Designing a minibinder against glycine cleavage system H protein

The most distinctive residue at this site is a lysine in an exposed loop, the one that carries the lipoyl cofactor in H proteins. Our target is the glycine cleavage system H protein from Basidiomycota.

Here is its sequence: MLRQFSTFARSKRSSPVARASFVRPVAASFAARRWASSTRYTIEHEWITYDDETYIGTIGITDYAAKSLGDVVFVELPNPSDEIATGDTIGSVESVKAASDIYAPVSGTVEEVNTALADQSSLLNKSPEQDGWLCKIKLTRPTEFDGLLTAEAYKAHCEGSED

We start from a 76-residue minibinder with two helices: SDEEKEEIIEKLKIAIKVAPRRVKRLEKRIKKYKAKIAKGIRKKKNKSKIKQIKERIKETRIKIIILIILLIILLS

Every structure and binding outcome here comes from computation rather than measurement.

In the starting model, the binder's first helix supplies most of the interface. Its Ile14 rests on the target's Val73 and Val96, and its Arg21 meets the loop around the target's Lys97. The binder's Arg22, Arg25 and Arg29 face an acidic patch formed by the target's Glu76, Glu94 and Asp101. A script chooses the edits, and each candidate is made from, and compared with, the best design so far, which we call the parent.

1. We begin with R21V, in the first helix, which is predicted to diminish binding sharply. The parent's Arg21 hydrogen-bonds to the target's backbone at Ser95 and Ala98 and lies against Ala98 and Ala99. With valine, the binder cannot be placed reliably. A short nonpolar side chain cannot donate those hydrogen bonds, which may explain the loss.

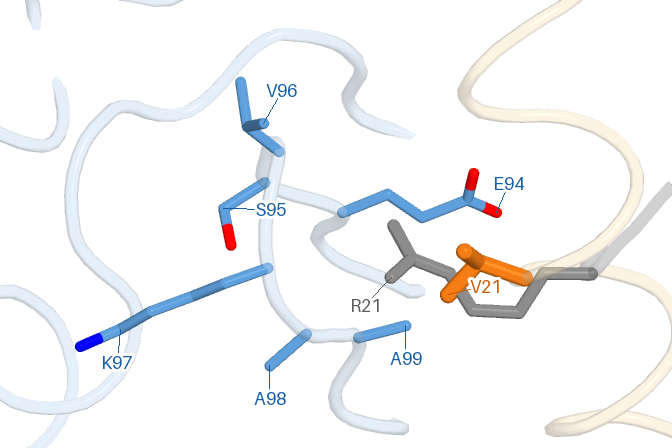
R21V beside the target's Glu94 to Ala99, with the old side chain gray, the new one orange and target residues blue. These views use one predicted model apiece and draw its polar contacts as dashes; a bond that most other predictions lack is treated as absent in the text.

2. V18H, a turn earlier on that helix, is predicted to diminish binding. Val18 only grazes the target's Val73 and Glu94 to Val96, and the histidine candidate has no dependable bound model. Perhaps a larger, more polar ring fits poorly so close to the loop.

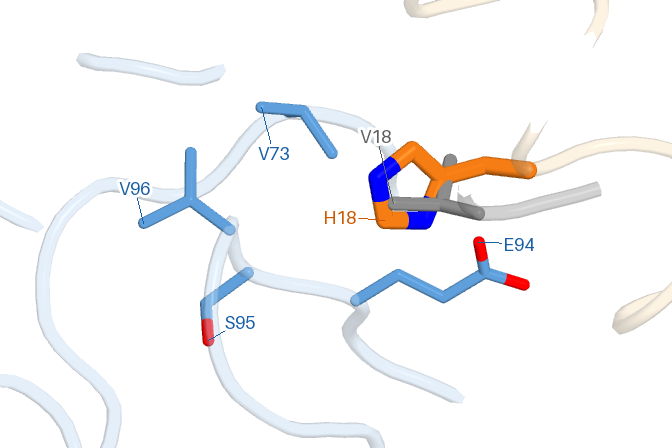
V18H near the target's Val73, Glu94, Ser95 and Val96.

3. With R22Q, the prediction is diminished binding. Arg22 leans on the target's Phe74 and forms a salt bridge with Glu94. The candidate's placement is uncertain, but glutamine is neutral, so a lost charge pair is a plausible cause.

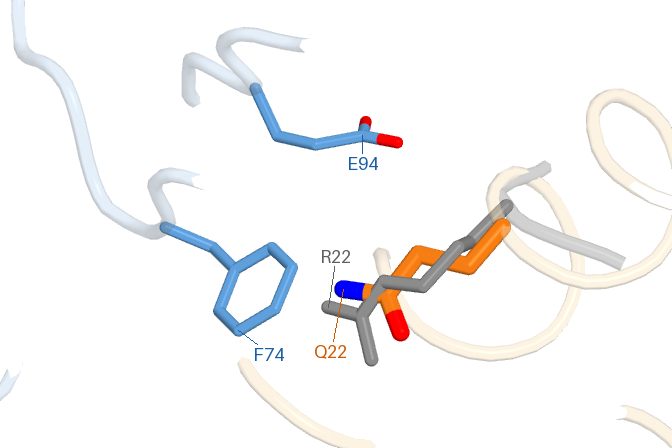
R22Q with the target's Phe74 and Glu94.

4. Farther along the first helix, K32Y is predicted to diminish binding. Lys32 merely brushes the target's Tyr103, and the candidate yields no trustworthy complex. So faint a contact does not explain the result.

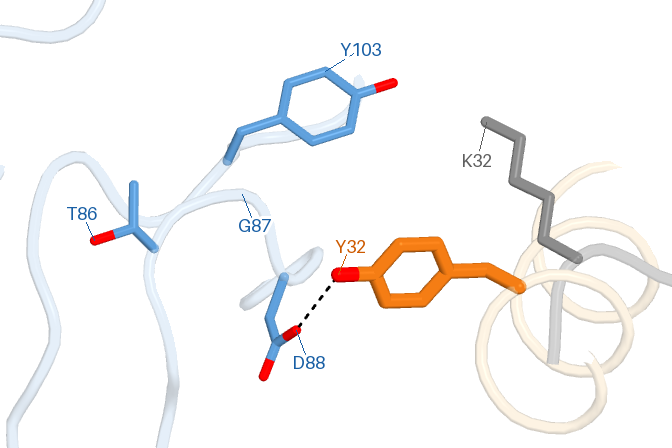
K32Y near the target's Thr86, Gly87, Asp88 and Tyr103.

5. K17Y, also in the first helix, is predicted to boost binding. Lys17 has no lasting contact, whereas the tyrosine settles against the target's Val96. The binder's Val18 now rests on the target's Val73, and its Arg21 trades a backbone hydrogen bond at Ala98 for one at Val96. The ring probably helps by covering exposed nonpolar surface. This candidate becomes the parent.

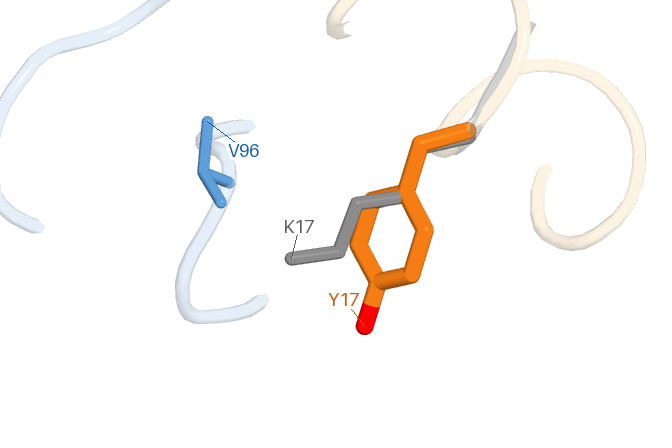
K17Y beside the target's Val96.

6. In the second helix, I53Y is predicted to diminish binding. Ile53 has no regular partner, while the tyrosine hydrogen-bonds to the backbone of the target's Thr89. The binder's Arg29 and Tyr33 also gain bonds to the target's backbone, at Gly91 and Thr89 respectively, but its Ile14 loses contact with Val96. The added polar contacts may not repay the lost hydrophobic packing.

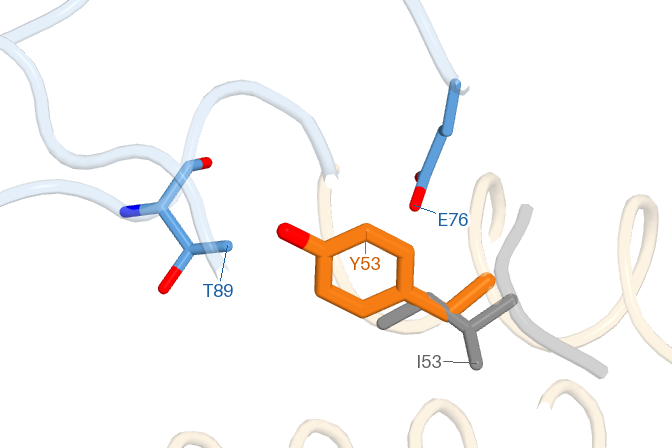
I53Y with the target's Glu76 and Thr89.

7. Together, R21A and R29Q are predicted to diminish binding greatly. In the parent, Arg21 bonds to the target's backbone at Ser95 and Val96, while Arg29 pairs with the target's Glu76 and Asp101 and lies against Thr89. No reliable arrangement emerges for the candidate. Both edits remove a charged hydrogen-bond donor, and we cannot apportion the loss between them.

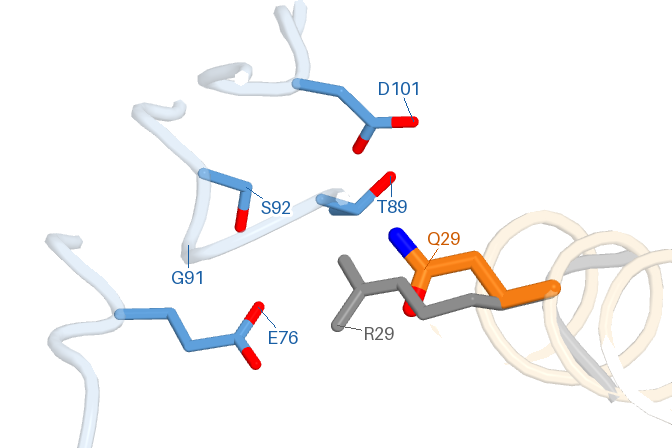
R29Q laid onto the parent's pose, near the target's Glu76, Thr89 and Asp101.

8. For R21W with K32L, predicted binding is much diminished. The parent's Arg21 holds the target's loop, its Lys32 only skims Tyr103, and the candidate's position is unresolved. Tryptophan offers bulk but probably cannot reproduce arginine's bonds to the backbone, though the edit at position 32 may contribute too.

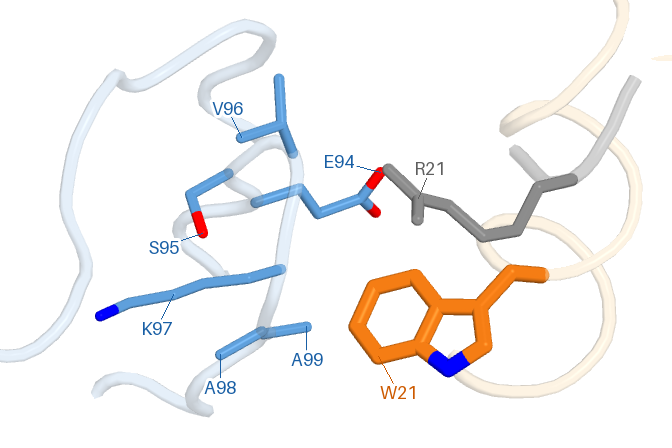
R21W beside the target's Glu94 to Ala99.

9. The next candidate combines V18L and R22V, and is predicted to diminish binding severely. In the parent, Val18 sits on the target's Val73, and Arg22 engages Phe74 and Glu94. With no credible model of the new complex, we can only suggest crowding by leucine, loss of arginine's reach and charge, or both.

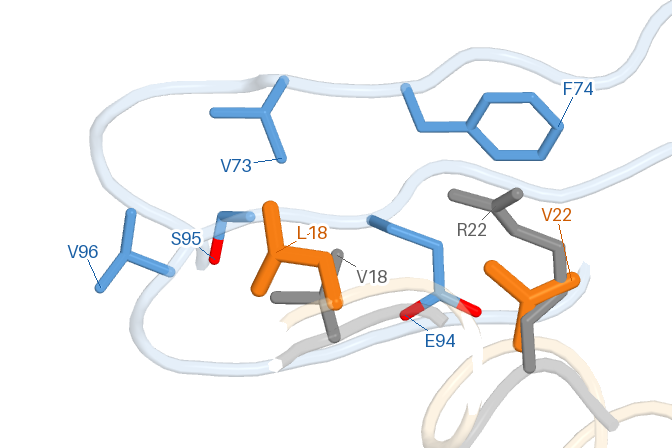
V18L and R22V with the target's Val73, Phe74 and Glu94 to Val96.

10. Pairing R22T with Y33L is predicted to diminish binding steeply. The parent's Tyr33 has only a glancing contact with the target's Thr89, while Arg22 has its hold on Phe74 and Glu94. The candidate cannot be positioned with confidence. Short, neutral threonine cannot keep the salt bridge, echoing R22Q, although its effect is not isolated here.

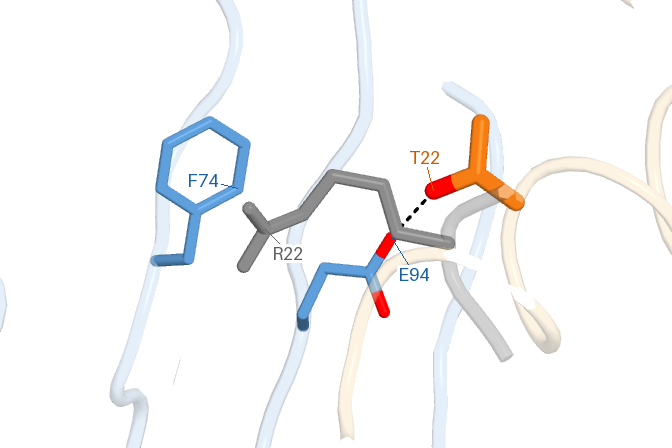
R22T with the target's Phe74 and Glu94.

11. L26Y, in the first helix, is predicted to boost binding. Leu26 makes no consistent contact, but the tyrosine lies against the target's Glu76. Elsewhere, the binder's Lys45 gains a salt bridge to Asp88, and its Arg29 and Arg56 gain hydrogen bonds to the target's backbone at Gly91 and Leu77, respectively. The longer side chain plausibly fills a gap and steadies its neighbours. The parent now carries K17Y and L26Y.

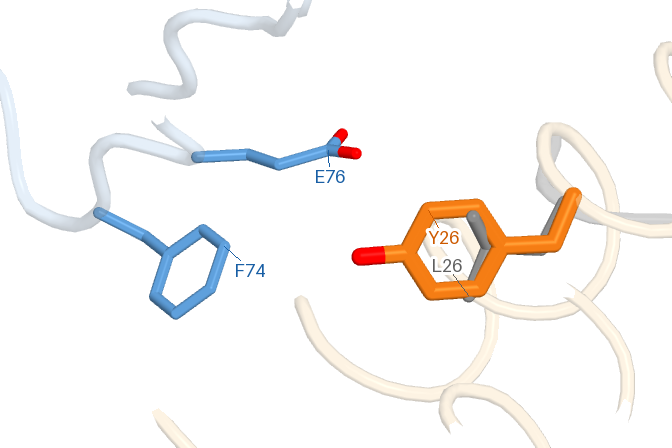
L26Y beside the target's Phe74 and Glu76.

12. Making Y17K and K32N together is predicted to diminish binding. Restoring lysine at 17 gives up the packing against the target's Val96, and Asn32 loses the faint touch that Lys32 has on Thr89. Candidate 5 suggests that the missing ring matters, but K32N may share the responsibility.

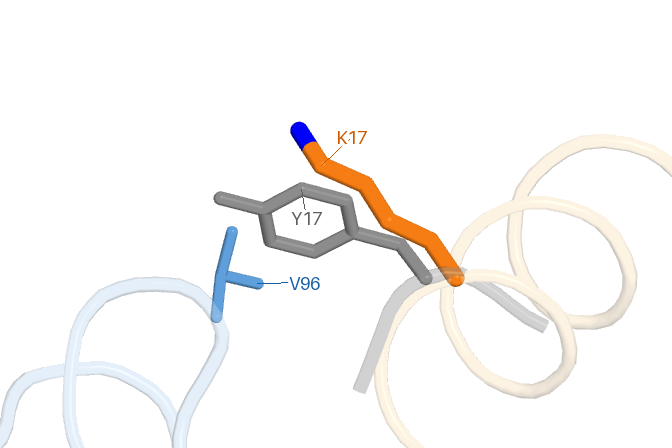
Y17K beside the target's Val96.

13. Turning to the second helix, R56Y is predicted to diminish binding. Arg56 lies along the target's Glu76, forms a salt bridge with it and hydrogen-bonds to the backbone of Leu77. Tyrosine replaces all this with a hydrogen bond to Asn79. A positive charge seems better suited to this acidic stretch of the target.

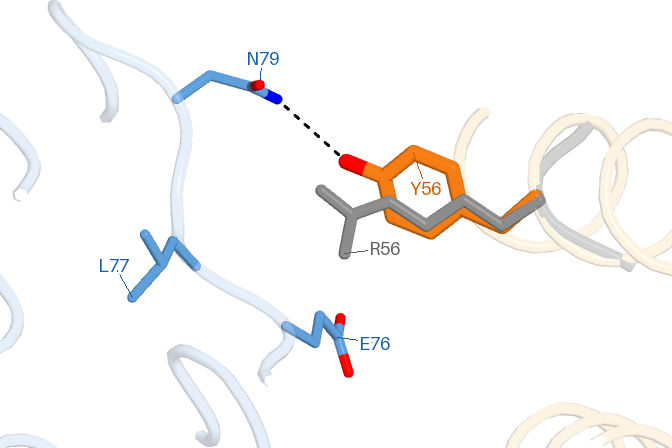
R56Y with the target's Glu76, Leu77 and Asn79.

14. When R21I accompanies R56Y, predicted binding is sharply diminished. The edits remove the arginines that bond to the target's Ser95 and Val96 and to its Glu76 and Leu77, and no convincing complex results. The drop exceeds that for R56Y alone, suggesting an added cost from isoleucine, whose side chain cannot hydrogen-bond to the loop.

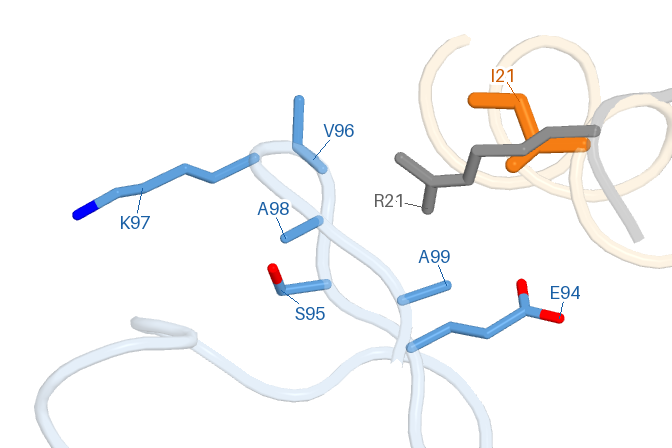
R21I laid onto the parent's pose, beside the target's Glu94 to Ala99.

15. Back in the first helix, R25V is predicted to diminish binding greatly. Arg25 stretches across the target's Ala99 and Ser100 and forms a salt bridge with Asp101, whereas valine scarcely reaches Ala99 and Asp101. The binder's Val18 and Arg21 now press on the target's Glu94, but Val18 leaves Val73, and the binder's Lys45 and Lys49 lose salt bridges to Asp88. Such distant changes suggest that Arg25 helps set how the whole binder sits.

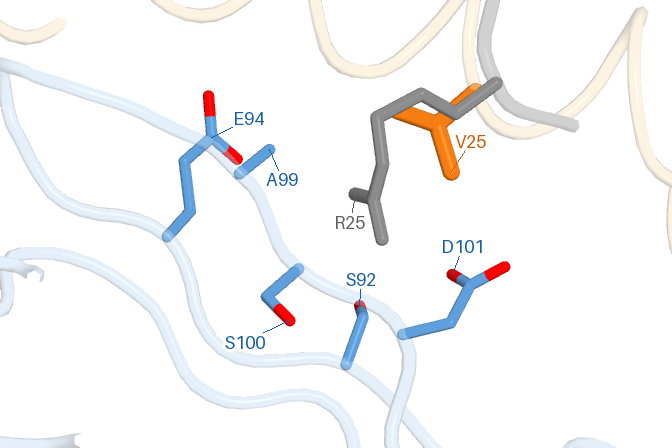
R25V near the target's Ser92, Glu94, Ala99, Ser100 and Asp101.

16. Q52R and R56K, both in the second helix, are together predicted to boost binding. Gln52 has no stable partner, while Arg52 forms a salt bridge with the target's Asp82. Lys56 keeps the bridge to Glu76 but gives up the packing there and the bond to Leu77, and the binder's Arg29 loses its bond to Gly91. Reaching another acidic residue may outweigh those losses, though neither edit is tested alone. Both pass into the parent.

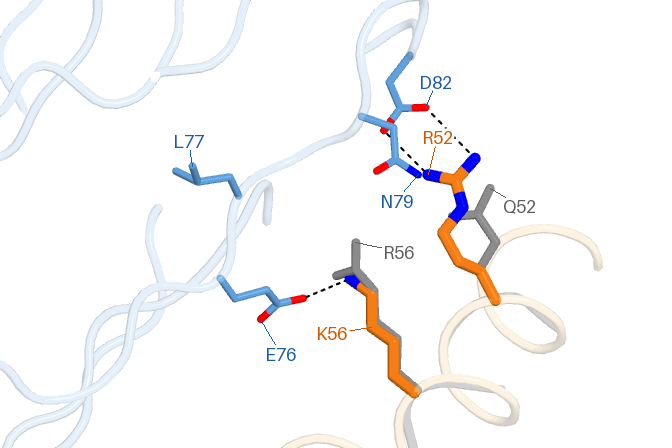
Q52R and R56K with the target's Glu76, Leu77, Asn79 and Asp82.

17. V18K, in the first helix, is predicted to diminish binding severely. Valine's packing against the target's Val73 gives way to a hydrogen bond from lysine to the backbone of Ser95. The binder's Arg21 loses its bonds to Ser95 and Val96, and its Arg25 gains contact with Glu94 while losing the bridge to Asp101. The long, charged newcomer appears to compete with Arg21 for the loop.

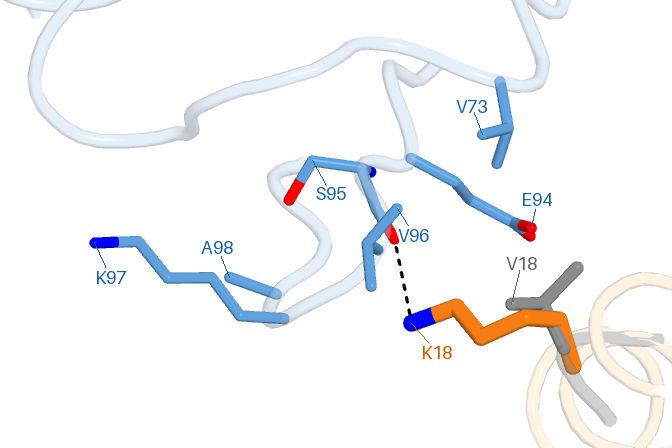
V18K near the target's Val73 and Glu94 to Ala98.

18. For R22W, the prediction is greatly diminished binding. Arg22 combines packing against the target's Phe74 with a salt bridge to Glu94, and the tryptophan candidate has no well-defined placement. An aromatic ring might suit phenylalanine, but it offers glutamate no opposite charge, a likely weakness of every replacement tried here.

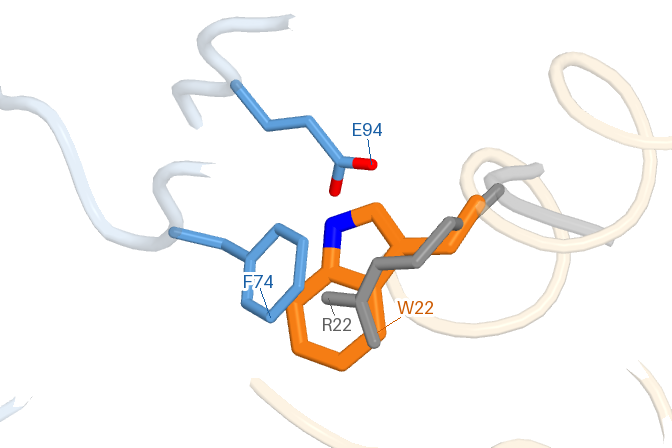
R22W laid onto the parent's pose, with the target's Phe74 and Glu94.

19. Combining R21A with K45A is predicted to diminish binding steeply. Arg21's bonds to the target's Ser95 and Val96 disappear, as does Lys45's salt bridge to Glu83, and neither alanine keeps a regular contact. The binder's Arg25 again meets Glu94 and loses its bridge to Asp101. This fits the sensitivity of position 21, though the share due to K45A is unknown.

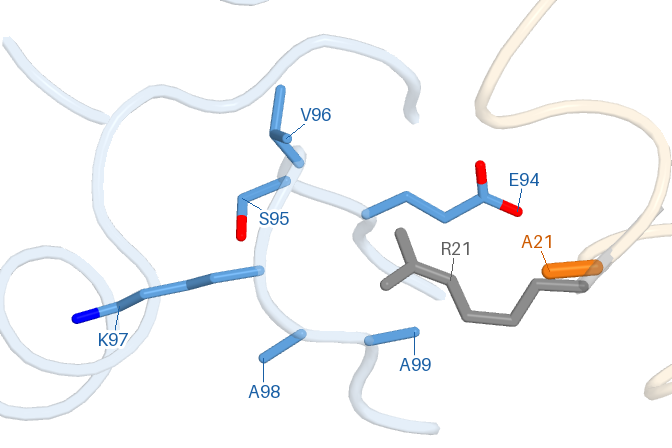
R21A beside the target's Glu94 to Ala99.

The best design overall is candidate 16, carrying K17Y, L26Y, Q52R and R56K. It is predicted to bind far better than the starting design, and its interface is modelled with confidence.

Here is its sequence: SDEEKEEIIEKLKIAIYVAPRRVKRYEKRIKKYKAKIAKGIRKKKNKSKIKRIKEKIKETRIKIIILIILLIILLS

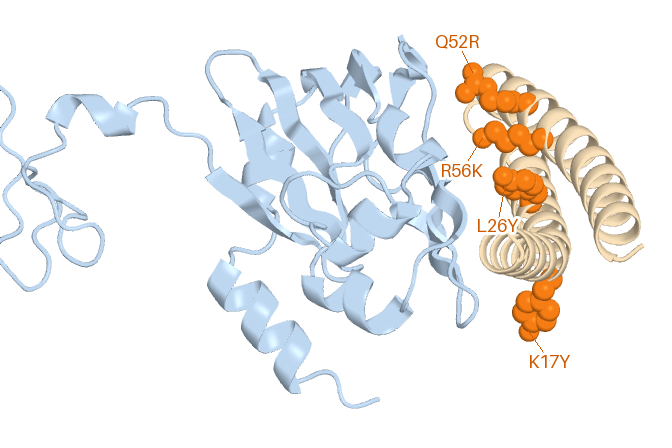
The whole final complex, with the target pale blue, the binder pale orange and the side chains that differ from the start as orange spheres.

So what does this target want from a binder? The predictions favor a row of arginines along the first helix. Arg21 bonds to the target's loop backbone at Ser95 and Val96, Arg22 serves Phe74 and Glu94, and Arg25 crosses Ala99 to reach Asp101. The binder's Arg29 pairs with Glu76 and Asp101, although it is never edited alone.

Beside that row, the predictions favor nonpolar cover for the target's Val73 and Val96, supplied by Ile14, a tyrosine at 17 and a compact valine at 18. They also favor a tyrosine at binder position 26, against Glu76. Along the binder's connecting loop and second helix, the preferred design meets the target's acids with positive charges: Arg42 and Lys49 at Asp88, Lys45 at Glu83, Arg52 at Asp82 and Lys56 at Glu76.

The predictions argue against neutral replacements at binder positions 21, 22 and 25, larger polar side chains at 18, and tyrosine at 32, 53 or 56. In these models, a new hydrogen bond is a poor bargain when it costs the binder its hold on the target's lysine-bearing loop.